An antibody Fv against a DUF3562 domain-containing protein

The target was a DUF3562 domain-containing protein from Actinomycetes, possibly a single domain of it. The site comprised an acidic loop, the helix following it, and the end of a later helix with its adjoining loop. All structures and effects on binding described here were computed, not measured.

Target sequence: MDRADEMRALTDVRARLQEHFPQLDADVVEAAVRLAHSELTGPVRDFVPVLVEHAARDRLAFAVRDDTGGGGPTPAAATDG

Starting Fv: VH: EVQLVESGGGLIQPGGSLRLSCAASGLTFDDYAMHWVRQAPGKGLEWVSVLYLSGSPSYADSVKGRFTISRNNSKNTLYLQMNSLRAEDTAIYYCARFEGIGIESWGQGTLVTVSS VL: DIQMTQSPSSVSASVGDRVTITCRASQGIGKFLAWYQQKPGKAPQLLIYAASTLESGVPPRFSGSGSGTDFTLTITSLQPEDFASYYCQQNGSGKPRTFGGGTKVEIK

Here is the predicted structure of the unmutated complex.
């Protein structure tokens, strides 16, 4: 898998993550994938798309899930307390 | 280091057209969403447009149908084509690179004045 | 669209004061909130992202808190270089990227 093929595979990763997080703007998903990808510098490239998807998904899930007010981020009842 | 430099601002009559450019140096932006944000004199920041990595654009309602965002990755340059300009479009226009959960790289801006 | 209501619109303060700025979103935005500082005649600069994470190089006297709809930026001991305008932005929980109206922090 060369660098261009690796980058094309990341397009599918972005699409799957966007489907999993439909509420997020596309540039947030793009950034999470780019950040996760930038951290992978090793010579073995066959697992890069899988590792990127896992790391980006975890980062996005943390940002969405961290609503400590007792409600989801969507309802008007998302308040402290 | 990373620099974004806007150009193409100036004085234009209402109804006129202007094309802004944003040249990047010390970075590539073909892997980044790129934004335009404007600030009218003495006013706050107003988001204008984004160009996603996919090539899809999005616009604020106030400019939809009049402004077009585009990029040329081989020239490392972002553009904003502004048509049918109005007095309320008078502002400093910033280009910005979205790098994570915030905009971390801003240009210094270019002034567009639409005089009546 | 998500409306961002920022208050106060201005505050007069002295060096050493504690300054608190609030930002309220019209719908829940999780932690997708950024704070920007803008000095006169300059472009804005990212101060805080993800509601509470300081950008590299930002002094620890700045802090951000909140999630969902209610967010706070605090400066615990105001310094001369902190007299500026501050903006919140919801930045990724919806479109468009809406900014708060801004808070001008002025020397008393």
């Amino acid at each position: 898998m060369d660098r261009a093929d690796e980058m094309r595979a990341l397009t599918d990763v972005r699409a799957r993550l966007q489907e999993h997080f439909p509420q997020l703007d596309a540039d947030v998903v793009e950034a999470a994938v780019r950040l996760a990808h930038s951290e992978l510098t090793g010579p073995v490239r066959d697992f890069v798309p899988v590792l990127v998807e896992h790391a980006a998904r975890d980062r996005l899930a943390f940002a969405v899930r961290d609503d400590t007010g007792g409600g989801g981020p969507t309802p008007a009842a998302a308040t402290d307390g | 280091e990373v620099q974004l430099v806007e150009s193409g601002g100036g004085l234009i009559q209402p109804g006129g057209s202007l094309r802004l450019s944003c040249a990047a140096s010390g970075l590539t932006f073909d892997d980044y969403a790129m934004h335009w944000v404007r600030q009218a004199p003495g006013k706050g920041l107003e988001w204008v447009s984004v160009l996603y990595l996919s090539g899809s654009p999005s616009y604020a309602d106030s400019v939809k149908g009049r402004f077009t965002i585009s990029r040329n990755n081989s020239k490392n340059t972002l553009y904003l084509q502004m048509n049918s300009l109005r007095a309320e479009d008078t502002a400093i226009y910033y280009c910005a690179r979205f790098e994570g959960i915030g905009i971390e790289s801003w240009g210094q801006g270019t002034l567009v004045t639409v005089s009546s | 669209d998500i409306q961002m209501t920022q208050s106060p619109s201005s505050v007069s303060a002295s060096v050493g004061d504690r300054v608190t700025i609030t930002c309220r979103a019209s719908q829940g935005i999780g932690k997708f909130l950024a704070w920007y500082q803008q000095k006169p005649g300059k472009a804005p600069q990212l101060l805080i992202y993800a509601a509470s994470t300081l950008e590299s190089g930002v002094p620890p006297r700045f802090s951000g808190s909140g999630s969902g709809t209610d967010f706070t930026l605090t400066i615990t001991s105001l310094q001369p270089e902190d007299f500026a305008s501050y903006y919140c932005q919801q930045n990724g929980s919806g479109k468009p990227r809406t900014f708060g109206g801004g808070t001008k922090v002025e020397i008393k």

Numbering runs sequentially along each chain. Binder residues carry the prefix VH or VL, and unprefixed residues belong to the target. Each candidate was made from, and compared with, the best design so far, called the working design.

Candidate 1 combined VH D31R in CDR-H1 with VH S54N in CDR-H2. The aspartate had a backbone hydrogen bond with R34, and the serine grazed E30. The pair was predicted to impair binding severely. No reliable pose emerged, though repulsion between the new arginine and R34 was a plausible cause.

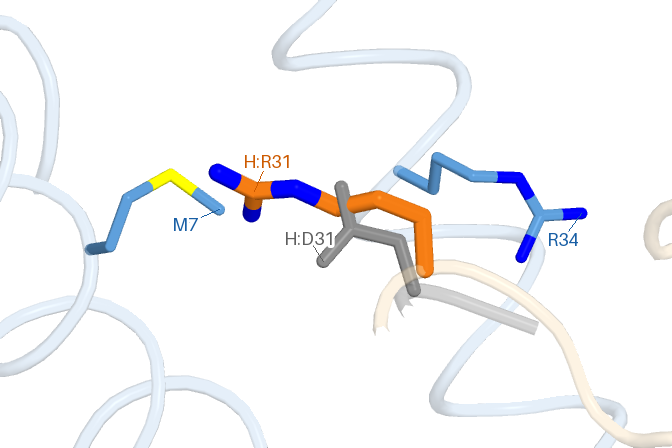
VH D31R overlaid on the earlier pose near M7 and R34, with the old side chain gray, the new one orange and target residues blue. In every panel, a dashed line is a polar contact in that particular model; the discussion ignores those that don't recur across predictions.

Candidate 2 paired VH D31W, at the same R34 contact, with VH F98I in CDR-H3, where phenylalanine lay against D27, V28 and A31. It scored far below the working design. Its placement was uncertain, but either added bulk beside R34 or loss of the ring covering the helix could have been responsible.

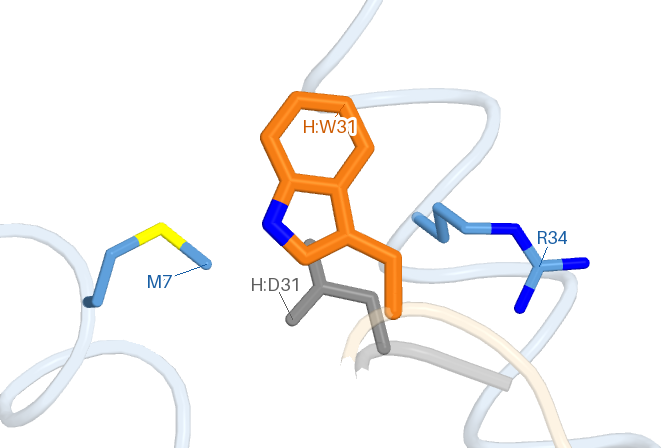
VH D31W overlaid on the earlier pose near M7 and R34.

Candidate 3 carried VH G100V in CDR-H3, plus VL S93M and VL R97H in CDR-L3. The glycine skimmed A31, R34 and L35, the serine brushed Q23, and the arginine formed salt bridges with D25 and D27. Predicted binding improved, and this became the working design. VH V100 only grazed R34, but VL M93 rested against Q23 and VL H97 hydrogen-bonded to D25. VL K95 gained a salt bridge with D25, and VH I101 met V28. Extra packing with D25 still paired may explain the gain, although no mutation was tested alone.

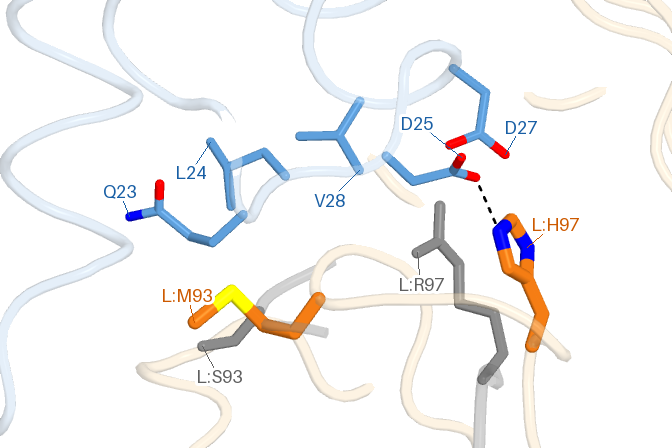
VL R97H and VL S93M beside Q23, L24, D25, D27 and V28.

Candidate 4 introduced VH Y32E, VH A33H and VH S54N, replacing residues that leaned on R34, sat against D27 and grazed E30, respectively. A large loss of binding was predicted. The complex could not be modelled with confidence; histidine may have been too big for the space beside D27.

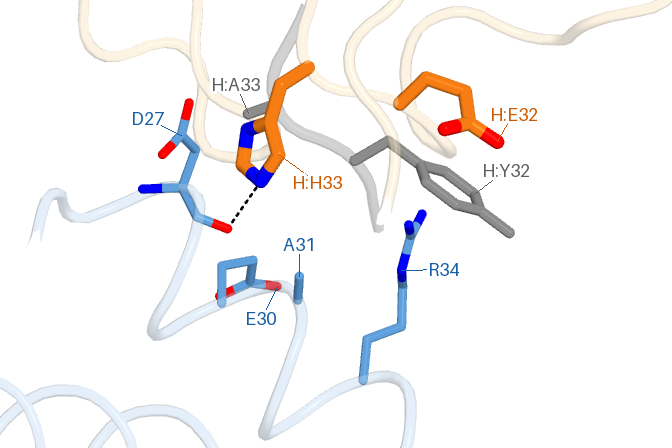
VH A33H and VH Y32E near D27, E30, A31 and R34.

Candidate 5 made two CDR-H2 mutations, VH Y52K and VH S54T. The tyrosine hydrogen-bonded to D25 and covered D25 through D27, while the serine lay at the edge of E30. It scored far below the working design. Lysine retained only D27, threonine made no lasting contact, and backbone hydrogen bonds with E30 and R34 disappeared. Positive charge apparently could not replace the ring and hydroxyl, even on this acidic surface.

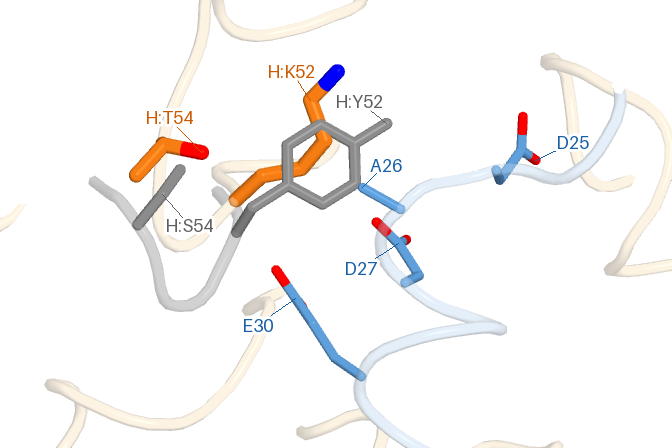
VH Y52K and VH S54T near D25, A26, D27 and E30.

Candidate 6 joined VL S52D, at a CDR-L2 position clear of the target, to VL G92M, where glycine shared a backbone-to-backbone hydrogen bond with D25. Predicted binding fell sharply. There was no dependable pose to inspect, but such a close backbone approach may leave little room for a side chain.

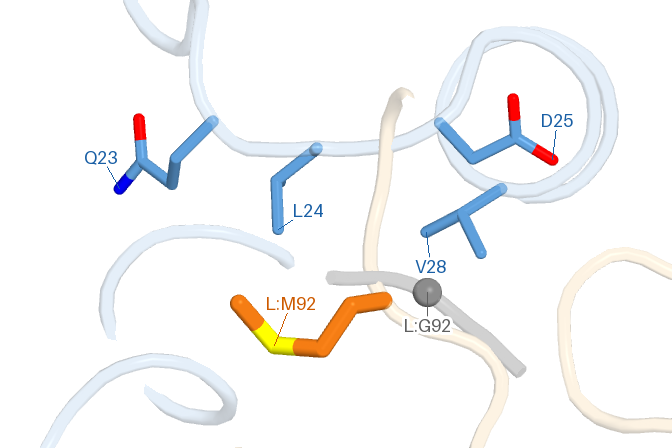
VL G92M overlaid on the earlier pose near Q23, L24, D25 and V28.

Candidate 7 tested VL T53S, which had no stable target contact, and VL H97K, where histidine hydrogen-bonded to D25. It scored level with the working design and was not kept. Serine stayed clear, while lysine formed salt bridges with D25 and D27. The cost of taking charged groups out of water may have offset their attraction.

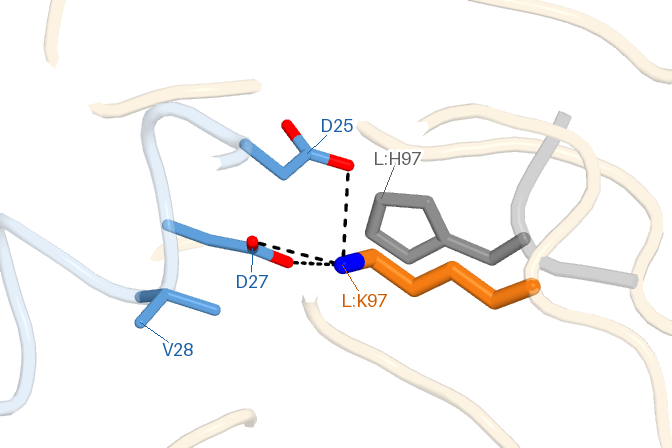
VL H97K beside D25, D27 and V28.

Candidate 8 combined VH Y52V and VL G92Y, altering both residues' hydrogen-bonding sites at D25. These mutations were predicted to impair binding greatly. Valine reached only A26 and D27, the new tyrosine lay against Q23 and L24, and VH I101 left V28. New hydrogen bonds from VL G94 and VL H97 seemingly could not replace the original grip on D25.

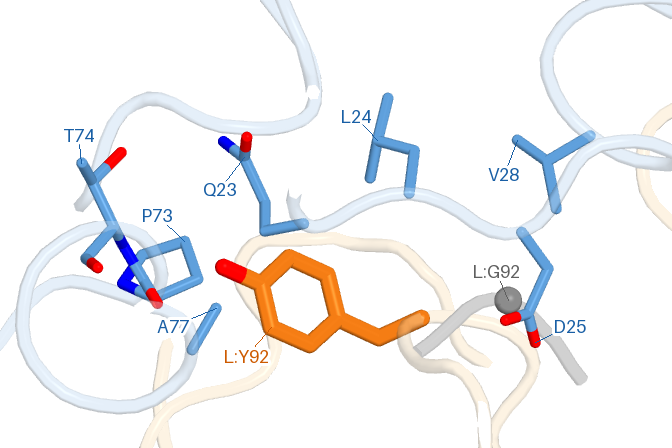
VL G92Y near Q23, L24, D25 and V28.

Candidate 9 carried VH V100I, where valine grazed R34, and VL A50T, where alanine had no regular target partner. Predicted binding was essentially unchanged, so the working design stood. Isoleucine reached L35 and threonine made no lasting contact, suggesting that this peripheral hydrophobic contact added little.

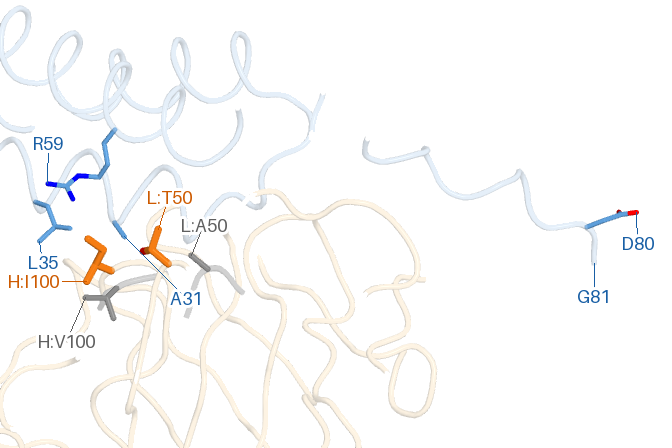
VH V100I and VL A50T near A31, L35 and R59.

Candidate 10 introduced VL G30W in CDR-L1, where glycine skimmed A63 through R65, and VL T53Y, where threonine stood clear. It scored below the working design. Tryptophan contacted Q23, L24 and V64 and hydrogen-bonded to the V64 backbone, while tyrosine brushed F62. However, VL K31 lost its packing against F62 and its backbone bond with A63, so the added bulk may have displaced more useful contacts.

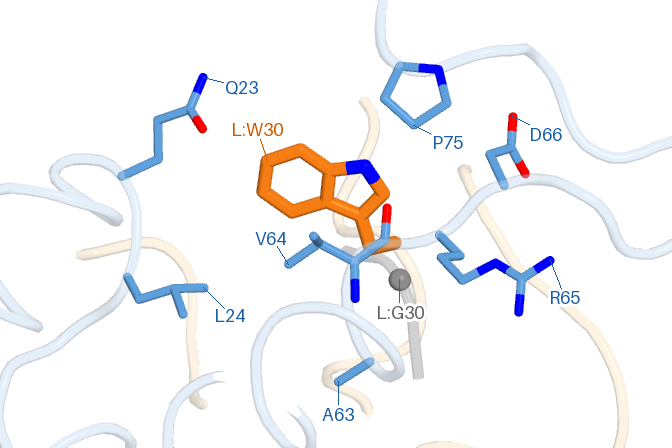
VL G30W near Q23, L24, A63, V64 and R65.

Candidate 11 combined VL K31I, VL F32Y and VL G92L. The lysine lay along F62 and A63, hydrogen-bonded to the backbone of F62, A63 and R65, and formed a salt bridge with D67. The phenylalanine touched L24, V28, A63 and V64, and the glycine held the D25 backbone. The set was predicted to impair binding heavily. No trustworthy pose separated the causes, though isoleucine could not supply the lysine's charge.

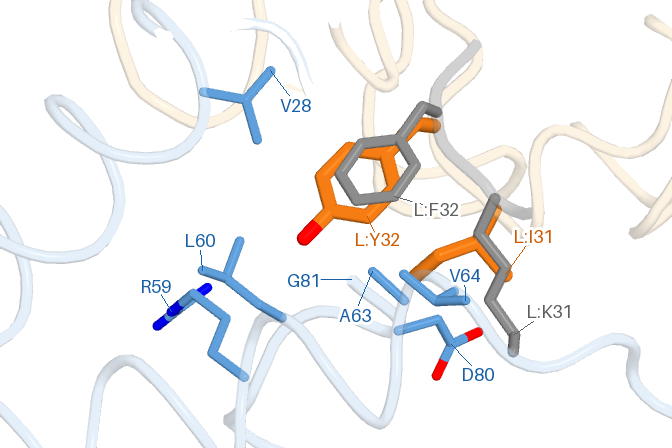
VL F32Y and VL K31I overlaid on the earlier pose near V28, R59, L60, A63 and V64.

Candidate 12 paired VH A33M with VH V50T, where alanine sat against D27 and valine just reached it. The score fell far below that of the working design. Docking was uncertain, but as with histidine, a larger residue at VH 33 may have crowded D27.

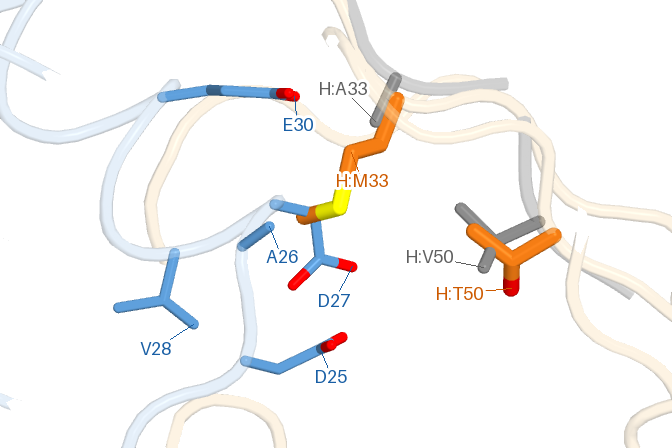
VH A33M and VH V50T overlaid on the earlier pose near D25, A26, D27, V28 and E30.

Candidate 13 carried VH Y52N, replacing the ring over D25 through D27, and VL G94D, where glycine brushed Q23. Predicted binding was greatly impaired. Asparagine hardly reached D27, and aspartate found no partner. VH H35 lost its hydrogen bond to D27, and VH L53 lost its R14 contact and E30 hydrogen bond. Removing the tyrosine again seemed to loosen its surroundings, although the added negative charge may have contributed.

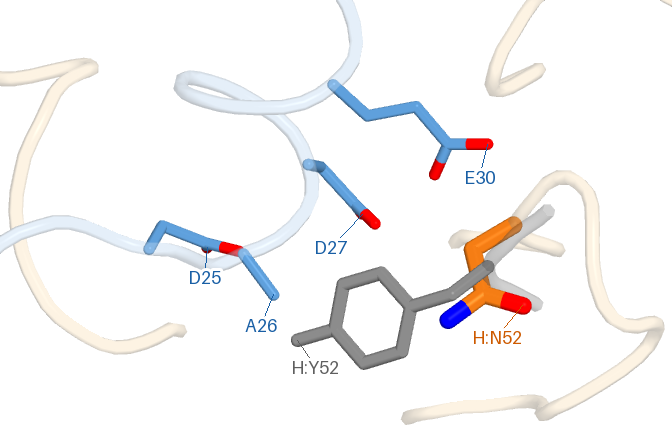
VH Y52N near D25, A26, D27 and E30.

Candidate 14 tested VH Y32F and VL M93N, whose original residues rested against R34 and Q23, respectively. It scored below the working design. Phenylalanine kept the R34 contact, but asparagine only grazed Q23, and VL K31 came near the like-charged R65. Reduced packing or the missing tyrosine hydroxyl could have accounted for the loss.

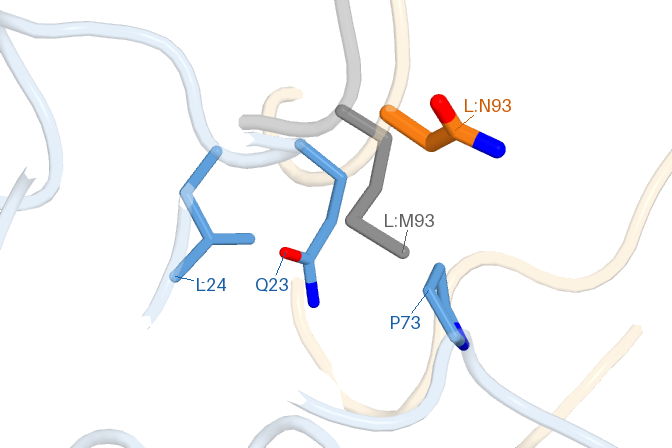
VL M93N near Q23 and L24.

Candidate 15 introduced VL K31Q and VL F32G, replacing the lysine linked to D67 and nearby backbone, and the ring against L24, V28, A63 and V64. A steep drop in binding was predicted. No reliable pose was found, plausibly because both a charge and a hydrophobic contact were removed.

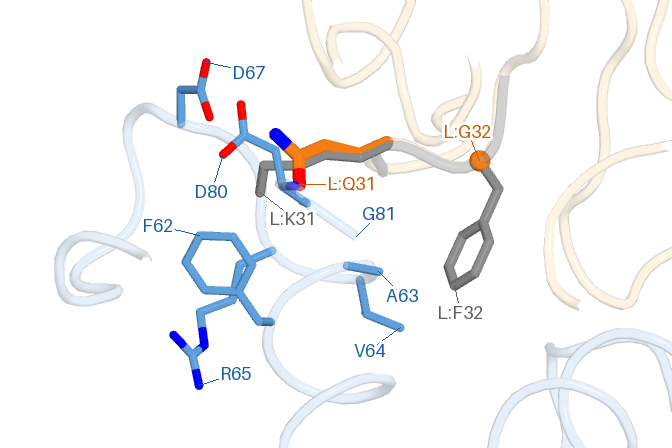
VL K31Q and VL F32G overlaid on the earlier pose near F62, A63, V64, R65 and D67.

Candidate 16 combined VH L53H with VL F32Y. The leucine touched R14 and E30, with a backbone hydrogen bond to E30, and the phenylalanine occupied the hydrophobic patch around V28. It scored far below the working design. The pose remained unresolved, but both mutations put polar groups where nonpolar side chains had fitted.

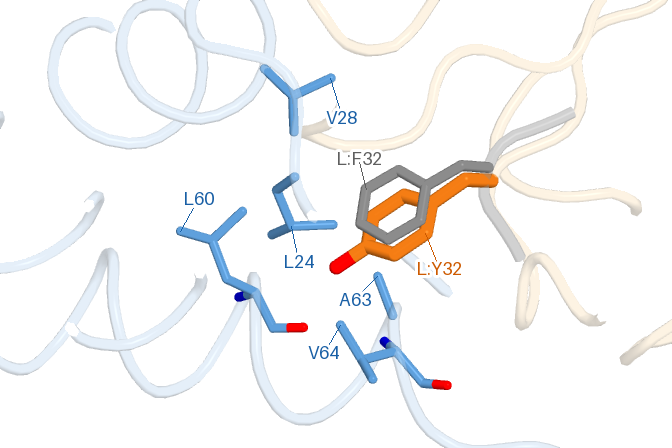
VL F32Y overlaid on the earlier pose near L24, V28, L60, A63 and V64.

Candidate 17 made VL K31R and VL F32L, at the lysine paired with D67 and the phenylalanine on the hydrophobic patch. The pair was predicted to improve binding and entered the working design. Arginine kept the lysine's contacts despite lying near R65, leucine settled against A63, and VL M93 gained V64. Retaining both charge and hydrophobicity probably made the exchange tolerable, though the contacts did not clearly explain the gain.

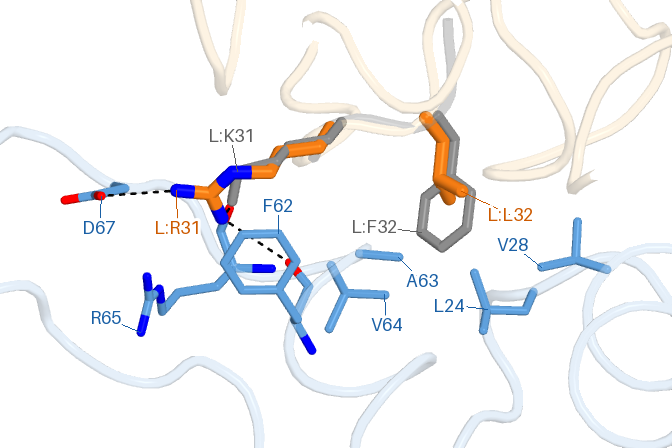
VL K31R and VL F32L near V28, F62, A63, V64, R65 and D67.

Candidate 18 carried VH E99D and VH I103L in CDR-H3. The glutamate had a backbone hydrogen bond with R34, and the isoleucine had no stable target contact. It scored above the working design and replaced it. Aspartate formed a salt bridge with R34, while leucine stayed clear. The shorter acid may have positioned its charge better, although an indirect contribution from leucine could not be excluded.

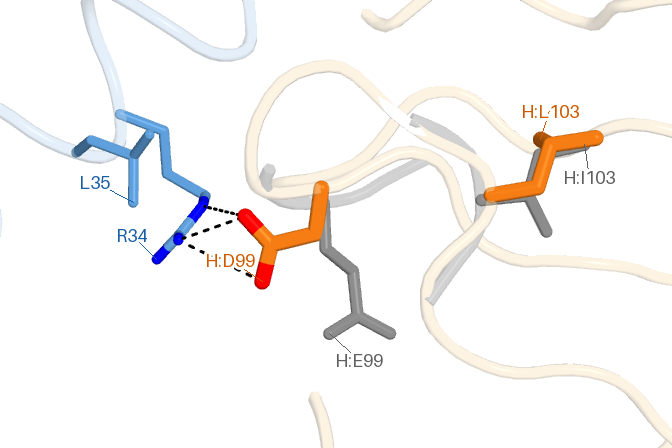
VH E99D and VH I103L near R34 and L35.

Candidate 18 was the best design overall, with a confidently modelled interface and predicted binding far better than at the start. It retained VH E99D, VH G100V, VH I103L, VL K31R, VL F32L, VL S93M and VL R97H.

Final Fv: VH: EVQLVESGGGLIQPGGSLRLSCAASGLTFDDYAMHWVRQAPGKGLEWVSVLYLSGSPSYADSVKGRFTISRNNSKNTLYLQMNSLRAEDTAIYYCARFDVIGLESWGQGTLVTVSS VL: DIQMTQSPSSVSASVGDRVTITCRASQGIGRLLAWYQQKPGKAPQLLIYAASTLESGVPPRFSGSGSGTDFTLTITSLQPEDFASYYCQQNGMGKPHTFGGGTKVEIK

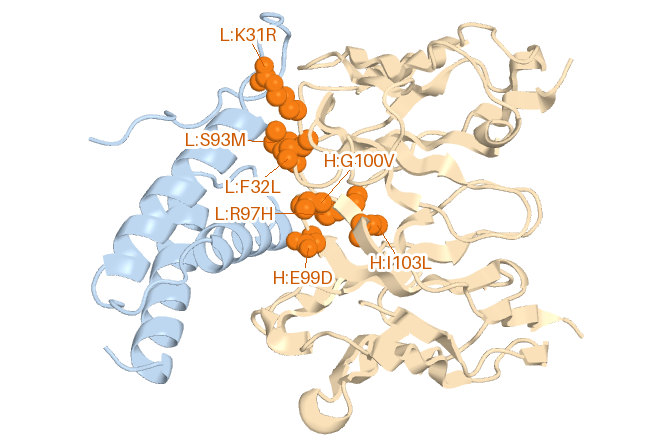
The final complex, with the target pale blue, the binder pale orange and side chains differing from the start as orange spheres.

Taken together, the predictions favored enclosing D25 and D27 with tyrosine at VH 52, glycine at VL 92 and small alanine at VH 33. VH H35, VL K95 and histidine or lysine at VL 97 supplied polar partners for these acids. On the helix, the preferred design placed aspartate at VH 99 and tyrosine at VH 32 against R34, VH L53 against E30, and VH F98 and VH I101 over V28. On the VL side, the models favored a long basic residue at VL 31 for D67 and the nearby backbone, nonpolar leucine at VL 32, and methionine at VL 93 against Q23, L24 and V64.

The predictions argued against replacing VH Y52, enlarging VH A33, VL G30 or VL G92, putting arginine or tryptophan at VH 31, removing the charge at VL 31, or using tyrosine or glycine at VL 32. Because mutations were always tested in groups, these preferences remained inferences.